# Nanobody substitutions against a DUF2622 domain-containing protein

The target was a DUF2622 domain-containing protein from Pseudomonadota.

Target sequence: MANFTVRVELHNASSNDYENLHERMEAADFSRTITTTSGEVYHLPNAEYSYSGNKTIEYVRDLARDTAKRVKPNPAILVTKSDGTRRWSGLDED

Starting nanobody (VHH), numbered sequentially along the chain: QVQLVESGGGLVQTGDSLRLSCAASGRDVDRYQLGWFRQAPGKERELVAAITALGLVTYYADFAKGRFTISRDNAKNMLYLRMSSLKPEDTAVYYCAAGDAGQRLSREENYDYWGQGTQVTVSS

Predicted structure:
């Protein structure tokens, strides 16, 4: 089981395009939230997602790109594989 | 290529429970979103429930909420539908379906592979 942080940027996109993106990314198992070990749920920054699965980083990148392309062409995709805990500040609790 | 085979259908009485199974085979089955659809005689095929590739998100048609539960076991490449409080109007052929991940779960056009179906008949 590996955790990935995924950032997506759509070009020439409206707020409706980003709502469509969020719906489609969730359908591909990209979550807009992270859950602490105690079960607390926080929202990631806009257009950032968490993916947890036994997959390669290349698979996660390609899935995110293919999903975002359904909304707008040429999305910018950055995937980082977590090798430890993540830390945050200023996230809204769910 | 994904091959899908449903099982578990049959004749039951109103109020009974029934569990449908779908065995999926092929390459990388865990990359597909899966769904259950049904078709009653003389009606269009309709979504019952669907589940994302990793199982993190489920979707249910209104008639299924509270009565049906979709689940999948990616280690065994199995999809399940547990149906409870069955009614005569649930009588239909139930189909297992698979489509590429990252598409809207409720849209029939997003599913490219289909099983042969299994008959569920609910008597009064």
């Amino acid at each position: 089981m590996a955790n990935f942080t995924v950032r997506v940027e759509l070009h020439n996109a409206s707020s409706n395009d980003y709502e469509n993106l969020h719906e489609r990314m969730e359908a591909a198992d990209f979550s807009r939230t992270i859950t602490t070990t105690s079960g607390e749920v926080y929202h990631l920054p806009n257009a950032e997602y968490s993916y947890s699965g036994n997959k390669t980083i290349e698979y996660v990148r390609d899935l995110a790109r293919d999903t975002a392309k359904r909304v707008k062409p040429n999305p910018a995709i950055l995937v980082t594989k977590s090798d430890g805990t993540r830390r945050w500040s200023g996230l809204d609790e769910d | 290529q994904v091959q899908l085979v449903e099982s578990g259908g049959g004749l039951v009485q109103t109020g009974d429970s029934l569990r449908l199974s779908c065995a999926a085979s092929g390459r990388d089955v865990d990359r597909y979103q899966l769904g259950w659809f049904r078709q009653a005689p003389g009606k269009e095929r309709e979504l019952v429930a669907a589940i994302t590739a990793l199982g993190l998100v489920t979707y249910y048609a209104d008639f299924a909420k509270g009565r049906f539960t979709i689940s999948r076991d990616n280690a065994k490449n199995m999809l399940y539908l547990r149906m409870s409080s069955l009614k005569p109007e649930d009588t239909a052929v139930y189909y297992c379906a698979a489509g590429d991940a990252g598409q809207r779960l409720s849209r029939e056009e997003n599913y490219d592979y289909w099983g042969q179906g299994t008959q569920v008949t609910v008597s009064s």

All structures and effects on binding described here are computed predictions, plausible perhaps, but not measurements.

## G102N/R104K

The first mutant changed two residues in the nanobody's CDR3. G102 lay lightly against target R24, A27, A28, T67 and R70. R104 formed a hydrogen bond to target N20 and a salt bridge to E23, but also sat near the positively charged R24.

The mutant underperformed the starting design in silico by a wide margin. No reliable binding pose emerged. Asparagine may have been too large for the space around glycine, although the two substitutions could not be judged separately. Both were dropped.

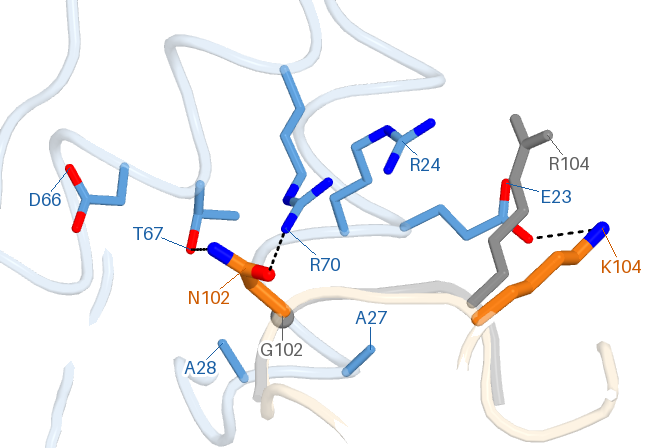
G102N/R104K near target E23, R24, A27, T67 and R70, with old side chains in gray, new ones in orange and target residues in blue. Here and below, any dashes link polar atoms that lie close in one sampled model; the discussion ignores those that don't recur across predictions.

## A101P

Nanobody A101, also in CDR3, only grazed target L63. Replacing it with proline was computed to be favorable, and this mutant became the parent sequence.

P101 packed against L63. The proline ring offers more nonpolar surface to a leucine than a methyl group does, and it restricts the backbone, so better packing and a stiffer loop may both have contributed.

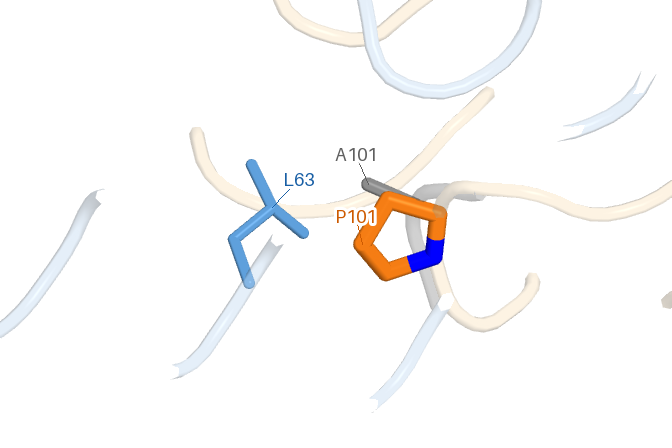
A101P beside target L63.

## L54I

In the nanobody's CDR2, L54 made a backbone hydrogen bond to target D29 and packed against D29 and Y51. The isoleucine mutant scored below the parent sequence and was discarded.

I54 made the same contacts, so these did not explain the loss. Isoleucine branches closer to the backbone than leucine, which may have suited the loop less well.

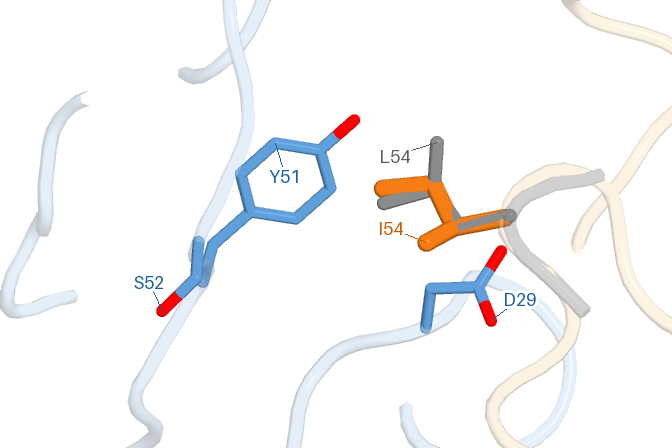
L54I with target D29, Y51 and S52.

## R31V/G55Y

Nanobody R31, in CDR1, rested on target Y59, while G55, in CDR2, just brushed target D29. Together, the substitutions were predicted to destabilize the complex severely, and neither was kept.

The mutant could not be placed on the target with any confidence. Glycine permits tight turns and takes little room, so tyrosine may have distorted or crowded CDR2. Shortening the side chain that lay on target Y59 could also have mattered.

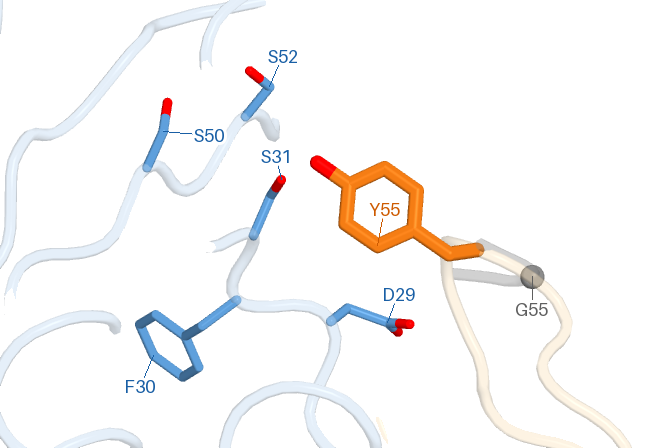
G55Y near target D29, F30, S31, S50 and S52.

## G102S/R104I

Nanobody G102 still made only faint contact with the target helices. R104 reached target N20 and E23, packing on and pairing with the latter, close to R24. The predicted effect of serine and isoleucine at these positions was negative, so the parent sequence stood.

S102 packed against target D66 and T67 and hydrogen-bonded to R70 through both backbone and side chain. I104 packed on target R24 but lacked arginine's polar bonds. In CDR2, T52 gained packing on target D29, while L56 lost its backbone hydrogen bond to it. The new CDR3 contacts may thus have come at the cost of a shifted fit elsewhere.

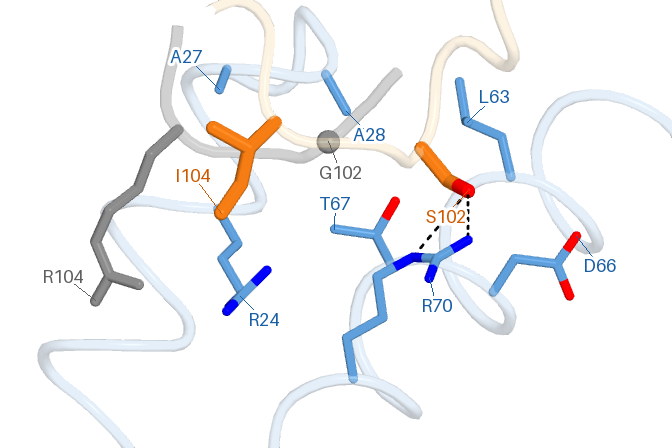
G102S/R104I among target R24, A27, A28, L63, D66, T67 and R70.

## V57T/R104P

Nanobody V57, in CDR2, packed against target E26, and R104 bonded to N20 and E23 while lying near R24. This mutant outperformed the parent sequence in silico and replaced it.

Both new residues made only slight contact: T57 with target E26 and D29, and P104 with R24. However, the backbone of nanobody G102 gained a hydrogen bond to target R24. Proline may have shaped the loop for that bond while removing a repulsion between arginines, and threonine may have suited its acidic neighbors better than valine. Whichever mattered more, the salt bridge to target E23 appeared dispensable.

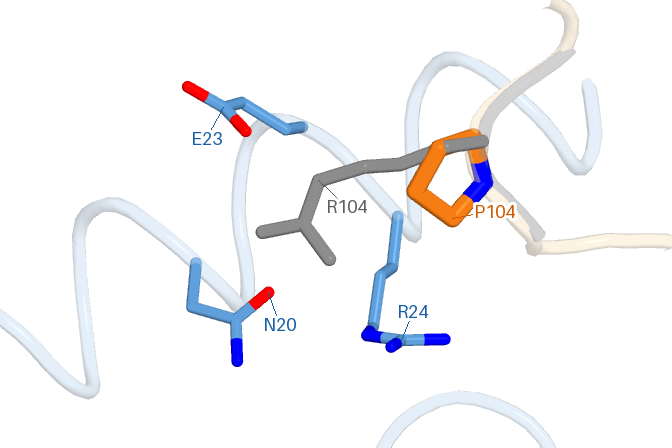
R104P near target N20, E23 and R24.

## L54K

Lysine was next tried in place of nanobody L54, which lay against target D29 and Y51 and bonded to D29 through its backbone. The substitution was computed to be unfavorable and was not retained.

K54 preserved those contacts and added a hydrogen bond to the backbone of target S52. That bond may not have repaid the cost of confining a flexible, charged side chain. As with isoleucine, the result suggested that leucine's particular shape suited this spot.

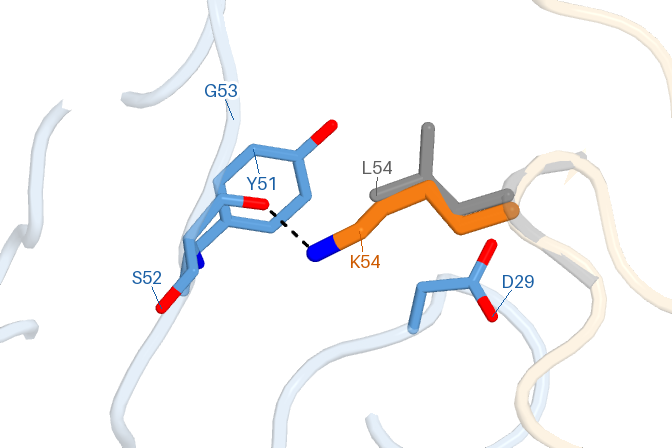
L54K with target D29, Y51, S52 and G53.

## Q33M

Nanobody Q33, in CDR1, made marginal contact with target A27. With methionine there, the mutant scored level with the parent sequence, which therefore kept its glutamine.

M33 had no persistent contact with the target, although nanobody P101 gained packing on target A28. Position 33 seemed too peripheral for this exchange to matter.

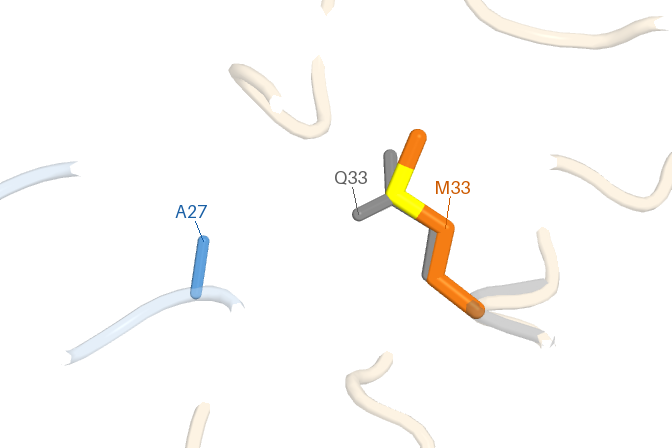
Q33M near target A27.

## L54Q/T57D

Both substitutions fell in CDR2, where L54 contacted target D29 and Y51, and T57 lightly touched target E26 and D29. The predicted effect was strongly negative, and the pair was rejected.

Q54 kept leucine's contacts and added hydrogen bonds to target Y51 and the backbone of S52. D57, meanwhile, placed a negative charge close to target E26. Repulsion there was a plausible cause, but the other replacements of L54 had also fared poorly, so the loss could have been shared.

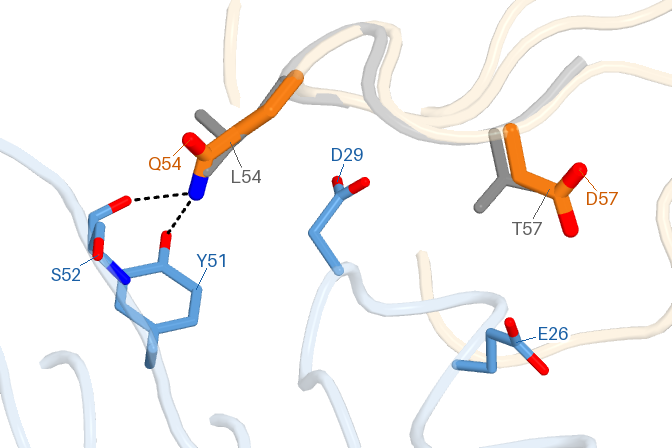
L54Q/T57D with target E26, D29, Y51 and S52.

## T52S/L56N

Nanobody T52 packed on target A27 and hydrogen-bonded to D29, while L56 packed against that same aspartate. The two substitutions were predicted to stabilize the complex, and both entered the parent sequence.

S52 kept the bond to target D29 but gave up the packing on A27. N56 bonded to D29 through both backbone and side chain. Nanobody T57 now packed on target E26 and bonded to its backbone, and P104 packed on target E23. An amide is a natural partner for a carboxylate, and the smaller serine may have let the loop settle closer, though neither substitution was tested alone.

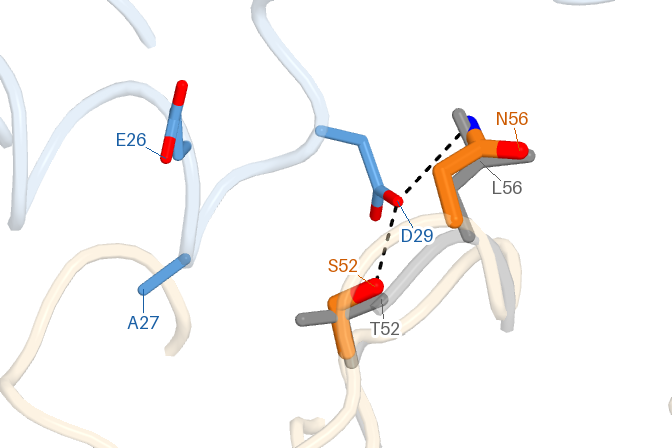
T52S/L56N with target E26, A27 and D29.

## R31D

Nanobody R31 packed on target Y59 but lay near the like charge of target K55. Reversing its charge gave a mutant that underperformed in silico, so arginine stayed.

D31 formed a salt bridge with target K55 and both packed on and hydrogen-bonded to Y59. These contacts did not account for the outcome. Possibly an exposed salt bridge was worth little compared with a long arginine side chain lying against an aromatic ring.

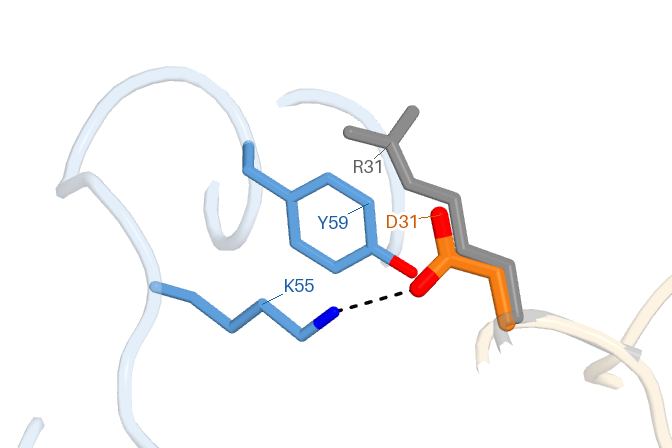
R31D with target K55 and Y59.

## D28G

Nanobody D28, in CDR1, had no lasting contact with the target. Its replacement by glycine was computed to be neutral and was not carried forward.

G28 likewise stayed clear of the target, which probably explained why removing the side chain made so little difference.

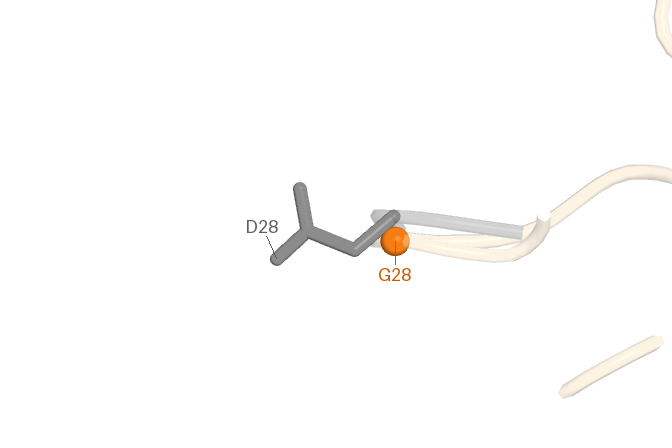
D28G, with no target residue close enough to be drawn.

## G55R

Nanobody G55 sat at the edge of target D29, between the contacting residues L54 and N56. With arginine in its place, the mutant scored far below the parent sequence and was set aside.

No dependable pose was obtained, even though arginine could in principle pair with aspartate. This single substitution, along with the earlier tyrosine-containing mutant, suggested that the loop needed glycine's small size or backbone freedom.

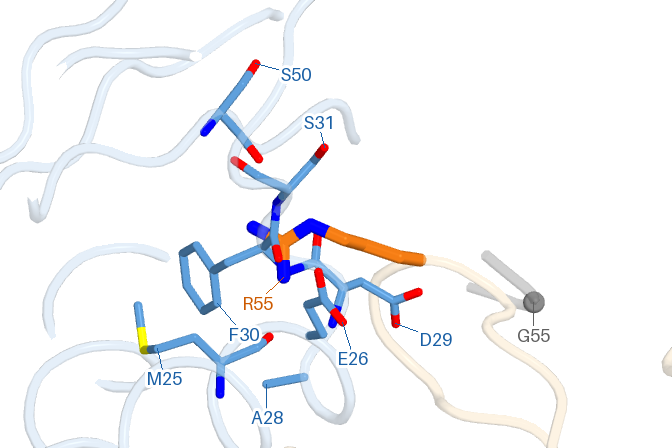
G55R laid onto the parent sequence's pose, near target E26, A28, D29, F30, S31 and S50.

## G102N/P104Y

In CDR3, G102 made a backbone hydrogen bond to target R24, and P104 packed against target E23 and R24. The double substitution was computed to be highly unfavorable, leaving the parent sequence unchanged.

N102 kept the backbone bond, packed on target T67 and R70, and hydrogen-bonded to R70. Y104 retained proline's packing partners. Between them, nanobody Q103 switched its hydrogen bond from target R70 to R24, hinting at a rearranged loop. Every mutant that replaced G102 had lost ground, but each had also changed position 104.

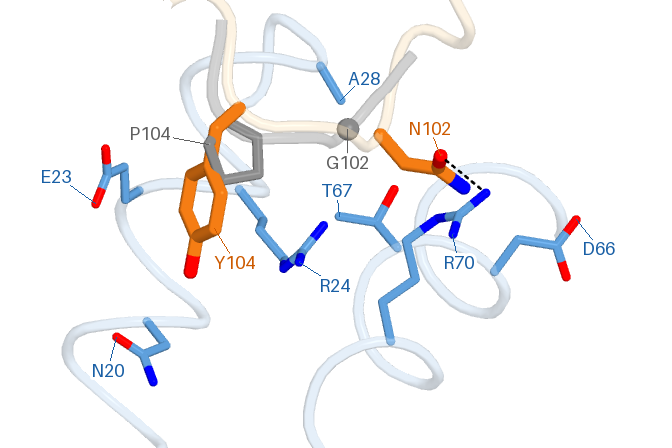
G102N/P104Y among target N20, E23, R24, T67 and R70.

## R31D/Y32L

This mutant altered nanobody R31, which lay on target Y59 near K55, and its neighbor Y32, which had no steady target contact. In silico it performed about as well as the parent sequence and was not adopted.

D31 again paired with target K55 and bonded to and packed on Y59. L32 stayed off the target, and nanobody G102 lost its bond to target R24. Since R31D alone had been unfavorable, leucine may have compensated within the nanobody, but the contacts did not show how.

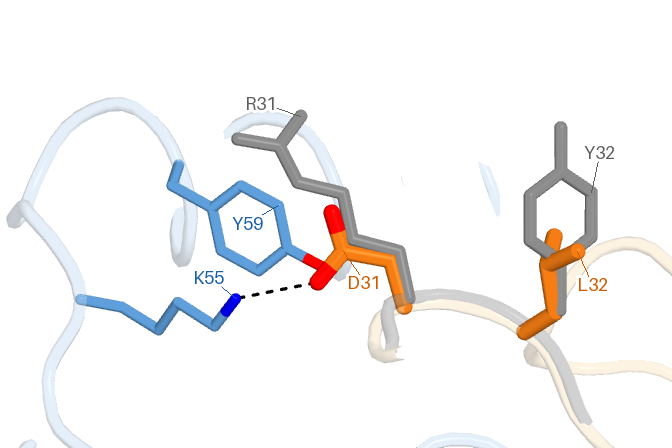
R31D/Y32L near target K55 and Y59.

## R31D/N110D

Here the replacement of nanobody R31, on target Y59 and near K55, was combined with a substitution at N110, a CDR3 residue without stable target contact. The mutant was predicted to destabilize the complex, and neither substitution was kept.

D31 made the same contacts as before, D110 did not engage the target, and nanobody P104 lost its packing on target E23. The outcome resembled that of R31D alone, giving no sign that N110D helped.

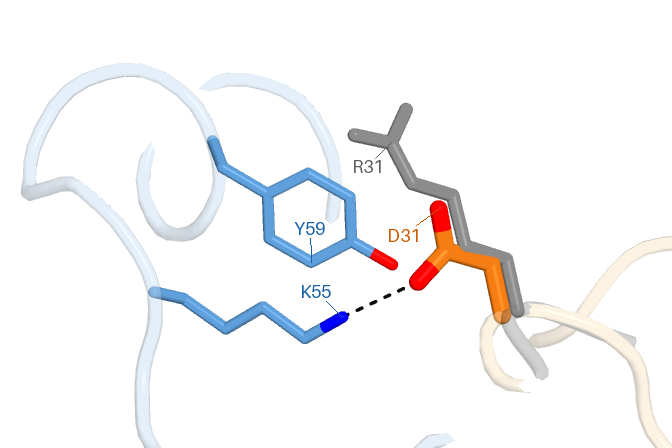
R31D with target K55 and Y59.

## The final design

The best design carried T52S/L56N/V57T/A101P/R104P. It scored far above the starting nanobody, and its interface was predicted with confidence.

Final sequence: QVQLVESGGGLVQTGDSLRLSCAASGRDVDRYQLGWFRQAPGKERELVAAISALGNTTYYADFAKGRFTISRDNAKNMLYLRMSSLKPEDTAVYYCAAGDPGQPLSREENYDYWGQGTQVTVSS

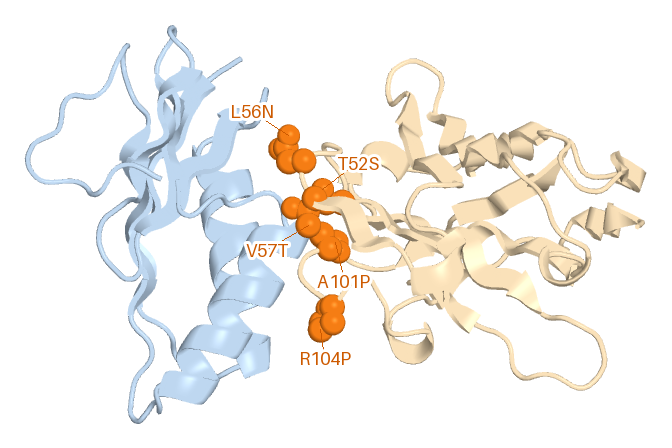
The whole final complex, with the target in pale blue, the nanobody in pale orange and side chains that differ from the start as orange spheres.

## What the predictions favored

The predictions favored a CDR2 that surrounded target D29 with hydrogen bonds, from the side chains of S52 and N56 and the backbones of A53, L54 and N56. They preferred leucine at nanobody position 54, against target Y51, and glycine at 55. Neutral, polar T57 fitted beside target E26.

Along the target helices, they favored a compact, proline-containing CDR3. P101 packed on target L63, P104 on E23 and R24, and L105 on A27. The G102 backbone bonded to target R24, while D100 and Q103 engaged R70 through a salt bridge and a hydrogen bond, respectively. In CDR1, no replacement improved on R31 against target Y59.

The predictions argued against bulky residues at nanobody position 55 and against replacing L54. Less certainly, because these substitutions came in pairs, they disfavored a side chain at 102 and an acid at 57. Extra hydrogen bonds or salt bridges were not enough in themselves: the favored designs combined small polar side chains around target D29 with close packing on the helices.